# Side-chain chemistry of a minibinder against a LytTR family regulator

A site built from strands and loops poses a mixed chemical problem: a binder must cover nonpolar side chains while accommodating exposed backbone groups and nearby charges. Here the target is a LytTR family transcriptional regulator from a Saprospiraceae bacterium, possibly a single domain of it, and the binder is a 68-residue helical protein. All structures and binding effects described are computational predictions, not measurements.

Target sequence: MHKDRIALSNGNGFMFRPIQELMYCVADGSYTRLYFYPDFKYLVTKSLGQLEALLSDSGFLRIHKSHLINMVYVEEVKNQSVHLVIMKNGEELNYSRNKKYEILDYFNKPSDGQAEDRLWAK

Starting binder: SHEKELLRRAKEALKEAQAMEDSEKIVKFLEKFMKEFNAYAKKYKINLKKPEVAKVKGAIADLYNANQ

This is the structural model for those sequences.
Amino acid sequence: MHKDRIALSNGNGFMFRPIQELMYCVADGSYTRLYFYPDFKYLVTKSLGQLEALLSDSGFLRIHKSHLINMVYVEEVKNQSVHLVIMKNGEELNYSRNKKYEILDYFNKPSDGQAEDRLWAK
Amino acid sequence: SHEKELLRRAKEALKEAQAMEDSEKIVKFLEKFMKEFNAYAKKYKINLKKPEVAKVKGAIADLYNANQ
């Protein structure tokens, strides 16, 4: 079954967020910081590897030891002198050299409505 | 106390969900429980940041996420 929401536990109880709004996750010591479109951030006690496993069928790619990203939010990939993914919110994230072709493969595949929601593309 | 009662219910809900075999049943059960949990905690203004409560809440969310 394809996941559509993630349950989060915070100081006010339980909260559900659409996985489609999760742009990327950044490792932060023993925690992981989740970045939701447009500007909601949330810190969880899950490792990036645990989140990677959880989100494995949801279009996420581990691009760096510290970065797990939702590929639908990628605006641009720089792959010559620098190795950066530019997210649709302007964030620049390093990717590991060994992930280059995996990233480009996603970027080169035709995808109906590939993160270009006509209204949200800047 | 209402805090002790909420914690007891959360531990029981986690145990009950862990004994279920069907992921769809687990998800439906936990979603219903999480709504009831929020309502109870709000009604009695329970401090949800205490370590025991936070641990059980985290485990419930994890089980939900793992089964959907």

At the outset, helices 2 and 3 of the binder lie against target A7, F14 and F16. Binder N38, K57, N65 and Q68 form hydrogen bonds to the target's backbone, while binder E31 and D62 pair with target R5 and K46, respectively. Each mutant is a binder variant compared with its parent, the best design at that point.

## The surface around target A7, F14 and F16

With M34Q, predicted affinity for the target decreases sharply. The parent's methionine rests on target A7, F14 and F16, whereas the mutant cannot be placed with confidence. Glutamine has a similar length, so the likely difficulty is burying its polar amide against a nonpolar surface.

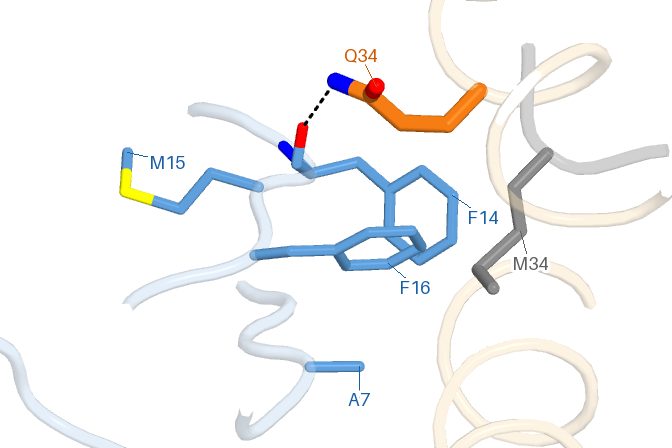
Binder edit M34Q near target A7, F14, M15 and F16, with the old side chain gray, the new one orange and target residues blue. Only one of the repeated predictions is pictured each time, with dashes for its possible hydrogen bonds; the text follows the consensus of the predictions, so the two can differ.

The Y64H+A66P mutant is expected to lose affinity. Binder Y64 covers target A7 and F16, but the mutant adopts another pose in which H64 only grazes target Y31. P66 also gives up the alanine's faint contact with target L54. The smaller, more polar ring or a proline distorting helix 3 could be responsible.

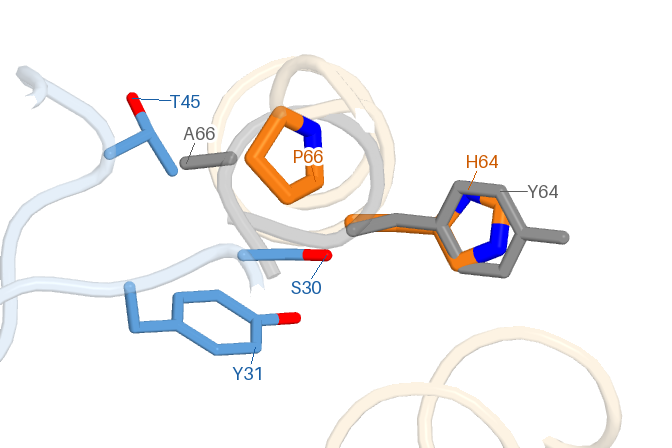
Y64H+A66P near target S30, Y31 and T45, with the old binder laid onto the new pose.

If M34L+Y64Q is applied, predicted binding goes down. Both original residues touch target A7 and F16, and the pose shifts when they are replaced: L34 meets target Y31, and Q64 brushes target R33 and L43. Together they may help locate the binder, although their separate roles are unresolved.

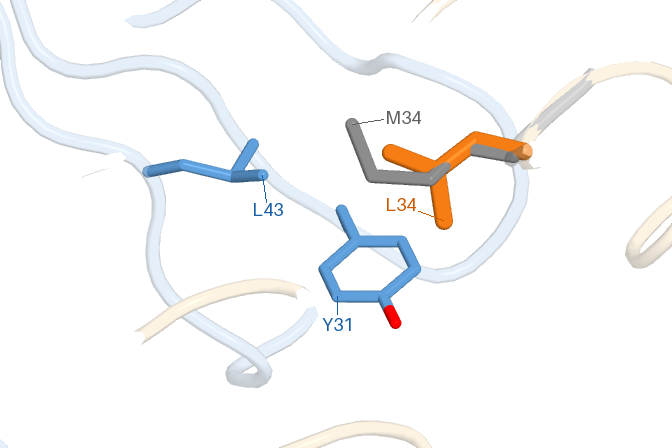
M34L near target Y31 and L43, with the old binder laid onto the new pose.

## The target's S9 to G13 segment

Following G58L, computed affinity is roughly maintained. The glycine skims target S9, and leucine adds only a glancing contact with target T45. There appears to be room for a larger side chain but little for it to bury, and the starting design remains the parent.

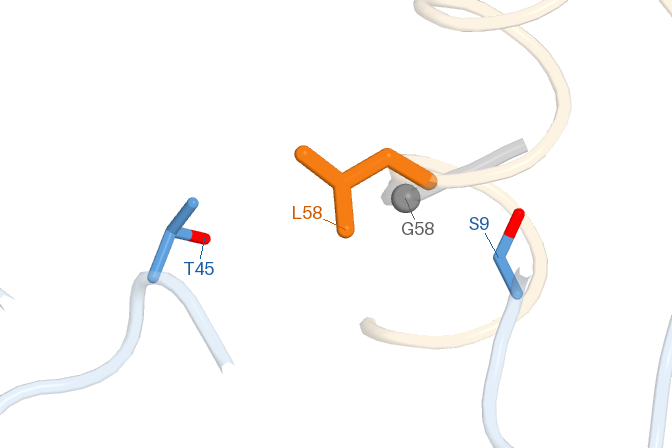
G58L beside target S9 and T45.

The K57L+N65E mutant is predicted to lose much of its affinity. In the parent, K57 hydrogen-bonds to target S9 and the N10 backbone, while N65 bonds to the backbone of target A7. The mutant has no reliable placement. Neither new side chain normally donates a hydrogen bond, and glutamate may also bring an uncompensated charge near target I6 and L54.

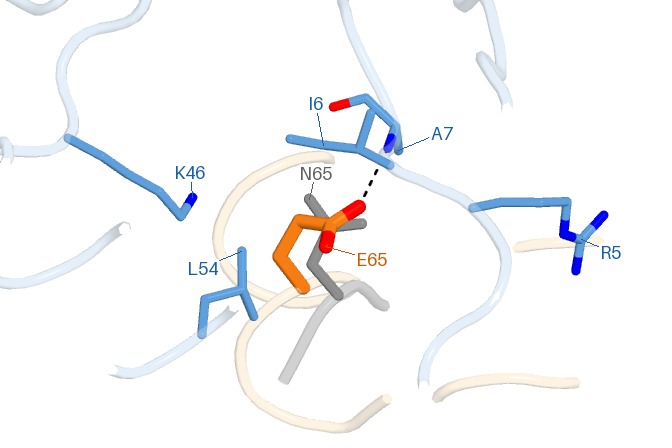
N65E among target R5, I6, A7, K46 and L54.

If K57M is introduced alone, modelled binding goes up. Methionine abandons the lysine's hydrogen bonds, keeps its contact with target F14 and settles against target S9 and G13. The gain survives the loss of binder L48's contact with target N12 and Q68's backbone bond to target K3. A flexible, uncharged chain probably covers this surface without the cost of stripping water from a charge. This mutant becomes the parent.

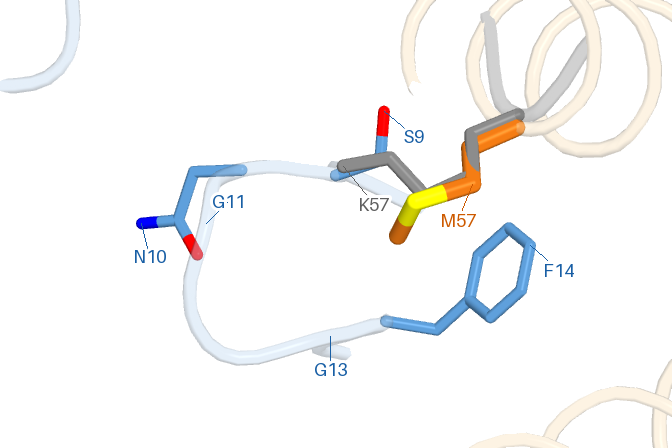
K57M beside target S9, N10, G11, G13 and F14.

Predicted affinity increases again with M34G+A54M. Glycine all but withdraws from target F14 and F16, while M54 reaches target N10, where alanine has no lasting contact. Binder Q68 also comes to rest on target R5. The new packing may outweigh what is lost, or the smaller residue may ease the fit. Bulk at position 34 is evidently dispensable in this setting, and both edits are carried forward.

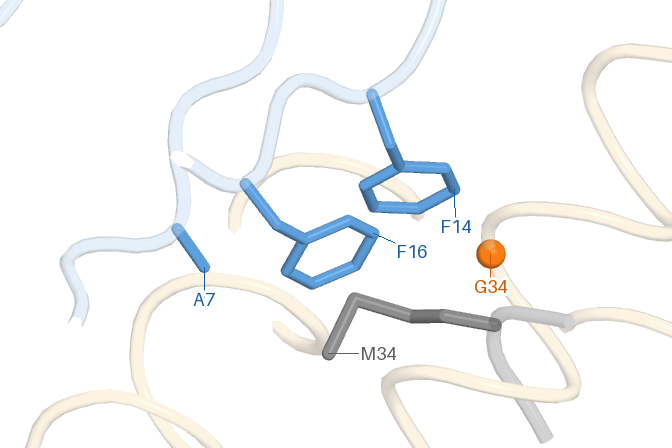
M34G near target A7, F14 and F16.

The V53F+G58A mutant is expected to gain affinity. The contacts do not explain this: position 53 has no consistent target partner before or after, and position 58 still only skims target S9. Alanine favors helices more than glycine does, and phenylalanine might improve packing within the binder. Both edits pass into the parent.

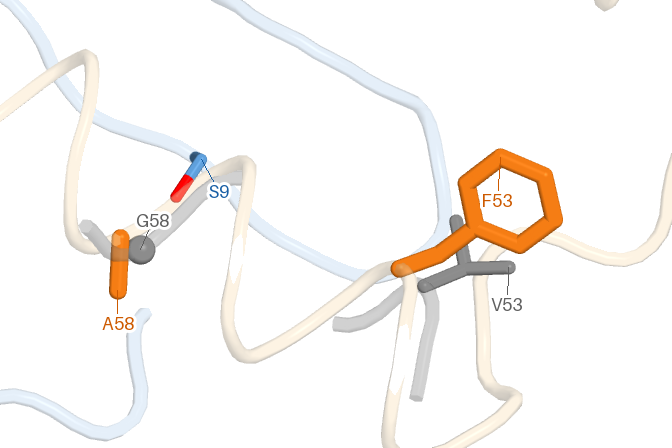
V53F+G58A, with target S9.

If L48T+A58Y is applied, predicted binding drops steeply. Threonine trades the leucine's packing on target G11 for a bond to its backbone, and tyrosine hydrogen-bonds to target T45 where alanine merely brushes S9. Binder M54 and M57 also reach target G11. The new bonds may fail to repay the loss of bound water and leucine packing, or the tyrosine may be too large.

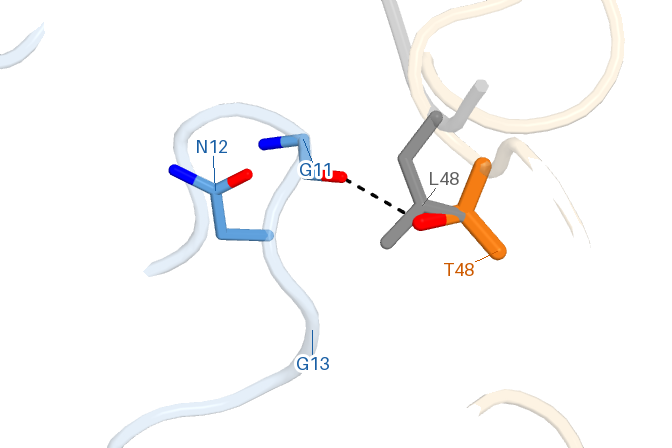
L48T beside target G11, N12 and G13.

## The aromatic patch and its polar borders

Computed affinity decreases with L30V+Y64Q. Valine sits more firmly on target F16 than leucine does, while glutamine retains target A7 and F16 but loses the tyrosine's contact with R5. A broad aromatic ring may suit this surface better, as the earlier mutants at position 64 also suggest, though none isolates that edit.

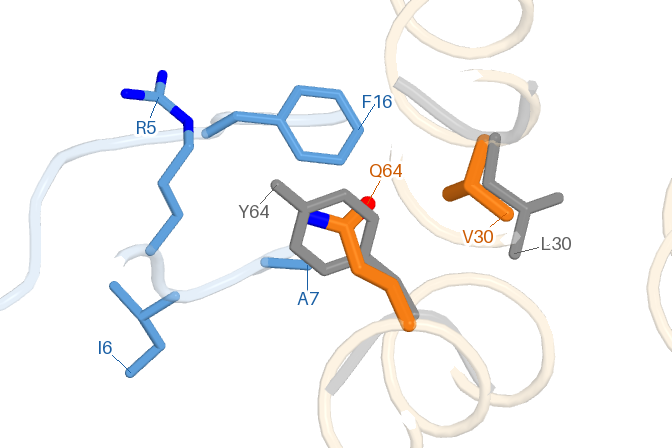
L30V+Y64Q near target R5, I6, A7 and F16.

The F37M+D62Y mutant is predicted to lose affinity. Methionine still touches target F14, but without the phenylalanine's ring-to-ring contact. Tyrosine forfeits the aspartate's salt bridge to target K46 and finds no stable partner, while binder Q68 leaves target K3. The missing ring and the missing charge are both plausible causes.

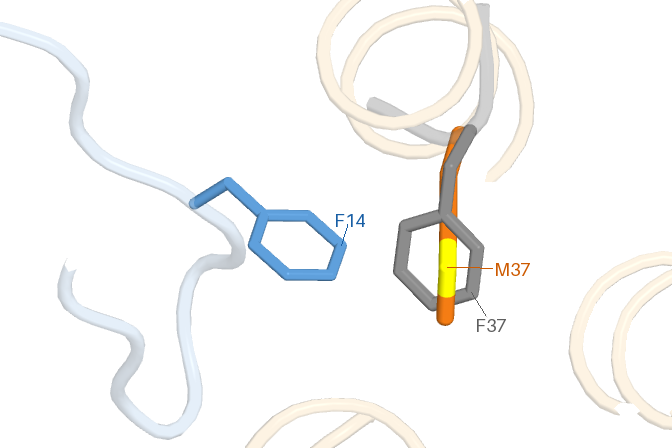
F37M beside target F14.

If L48Y+N65Q is made, modelled binding falls markedly. Tyrosine extends from the leucine's partner, target G11, to N12 and G13, bonding to the backbone of both. Glutamine keeps the bond to the target A7 backbone and adds one to R5, but packs against I6 in place of A7. Binder Q68 gains target D4, while binder N38 leaves target G13. The added contacts do not account for the decline; the longer side chains may strain the fit.

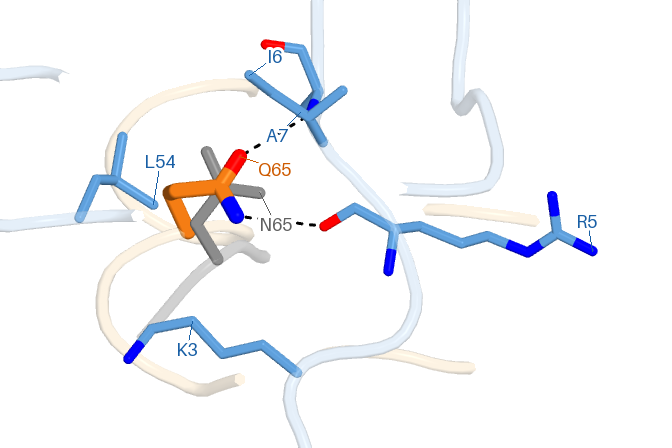
N65Q among target K3, R5, I6, A7 and L54.

With L48T+A61E, predicted affinity decreases. Threonine again bonds to the target G11 backbone in place of packing there. Where alanine touches only target A7, glutamate also reaches L8, hydrogen-bonds to S9 and pairs with K46. Binder M54 and M57 gain target G11 and Y64 gains target I6, but M57 leaves target S9. Burying a carboxylate may cost more than it returns, although L48T could also explain the loss.

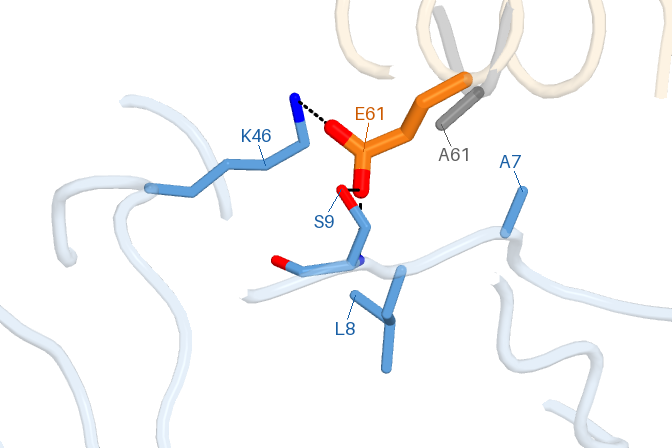
A61E among target A7, L8, S9 and K46.

The L30M mutant is expected to bind more weakly. Leucine and methionine both make only marginal contact with target F16, so the interface offers no explanation. Leucine may fit better within the binder itself.

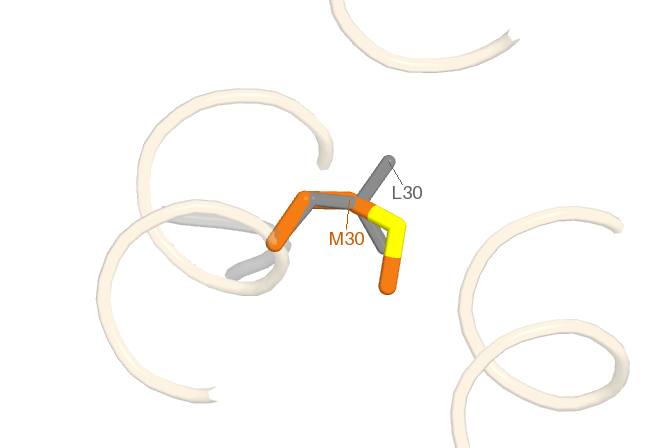
The binder edit L30M, with no target residue close enough to be drawn.

If G34P+D62W is applied, computed binding goes down. Proline fills space beside target F14 and F16, and tryptophan exchanges the salt bridge for packing on target I6, V44, K46, L51 and L54. Binder F33 gains target F14 and N65 gains target I6, but E31 loses target R5 and F16, and Y64 loses target R5. The extra nonpolar contact may not compensate for broken ion pairs and a proline within helix 2.

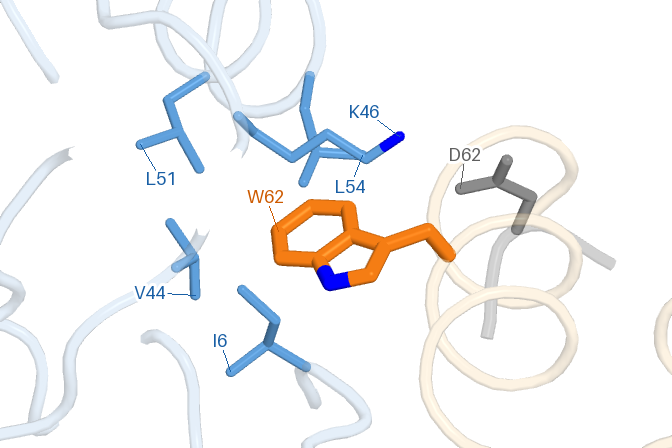
D62W against target I6, V44, K46, L51 and L54.

## Along the target's exposed backbone

Predicted affinity decreases greatly following F37Y+M57H. Tyrosine stays on target F14. Histidine keeps target S9 and F14 and bonds to the N10 backbone, but loses the methionine's contact with G13, while binder N38 no longer packs against target F14. Both edits add polarity near that ring, a plausible cost that agrees with methionine's advantage over lysine at position 57.

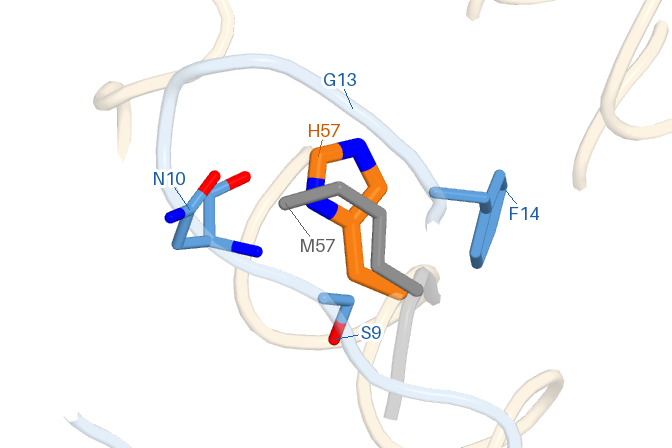
M57H beside target S9, N10, G13 and F14.

The E31L+N65K mutant is expected to lose affinity heavily. Leucine keeps the glutamate's contact with target F16 but cannot pair with R5. Lysine gives up the asparagine's backbone bond to target A7 and its packing on A7 and L54, merely grazing K3. Binder M57 and A61 also leave target S9 and A7, respectively. The binder's added net positive charge probably suits this basic region poorly.

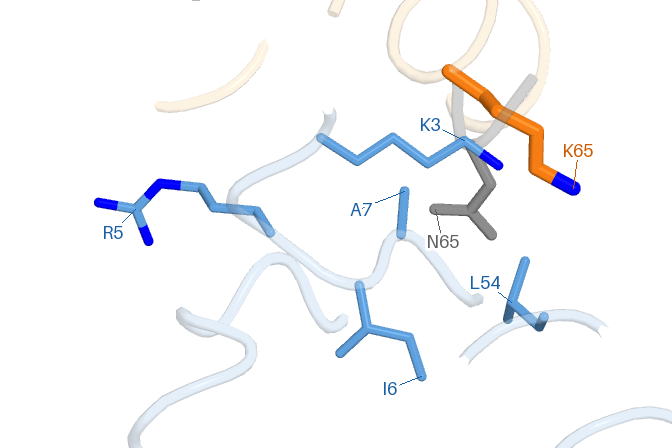
N65K near target K3, R5, I6, A7 and L54.

If N38F is introduced, predicted binding falls sharply. Asparagine lies against target G13 and F14 and hydrogen-bonds to the F14 backbone, whereas the mutant yields no trustworthy pose. Phenylalanine cannot make that bond and is probably too bulky for so close an approach.

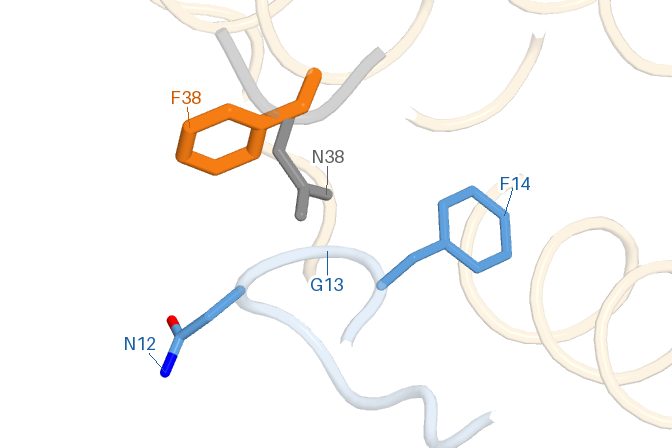
N38F beside target N12, G13 and F14.

Modelled affinity decreases substantially with L30I+L48N. Isoleucine makes fuller contact with target F16, and N48 replaces the leucine's packing on target G11 with a bond between the backbones. Binder F33, F37 and N47 newly touch target F14, G13 and N12, respectively. These gains leave the decline unexplained, though both leucines may support the binder's own fold.

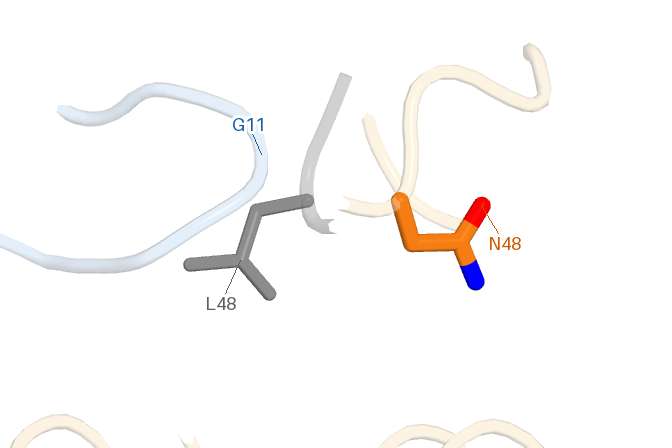
L48N beside target G11, with the old binder laid onto the new pose.

## The resulting interface

The best design carries M34G+V53F+A54M+K57M+G58A. It is predicted to bind far better than the starting design, and its interface is modelled with confidence.

Final binder: SHEKELLRRAKEALKEAQAMEDSEKIVKFLEKFGKEFNAYAKKYKINLKKPEFMKVMAAIADLYNANQ

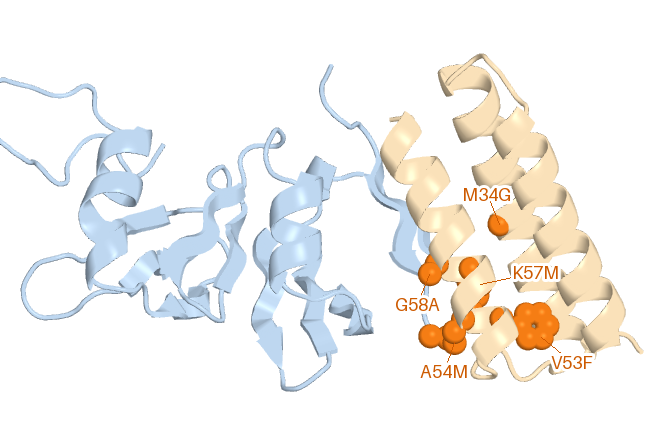
The whole final complex, with the target pale blue, the binder pale orange and side chains that differ from the start as orange spheres.

The predictions favor nonpolar cover around target F14, supplied by binder F37, I60 and M57, with A61 on target A7 and aromatic Y64 across target R5, A7 and F16. Methionine at position 57 is the only gain isolated to a single edit. G34 with M54, and F53 with A58, are favored as pairs.

Polar side chains appear most useful where they fit closely: short amides at binder 38 and 65 for the backbone of target F14 and A7, and acids at binder 31 and 62 for target R5 and K46. Leucine is favored at binder 30 and 48. Apart from N38 and L30, these preferences rest on combined edits.

The predictions argue against glutamine at binder 34, an aromatic ring at 38 and, less directly, helical prolines or added polarity at 57 and 61. They also caution against pursuing contacts for their own sake, since several mutants gain hydrogen bonds or packing yet are expected to bind more weakly.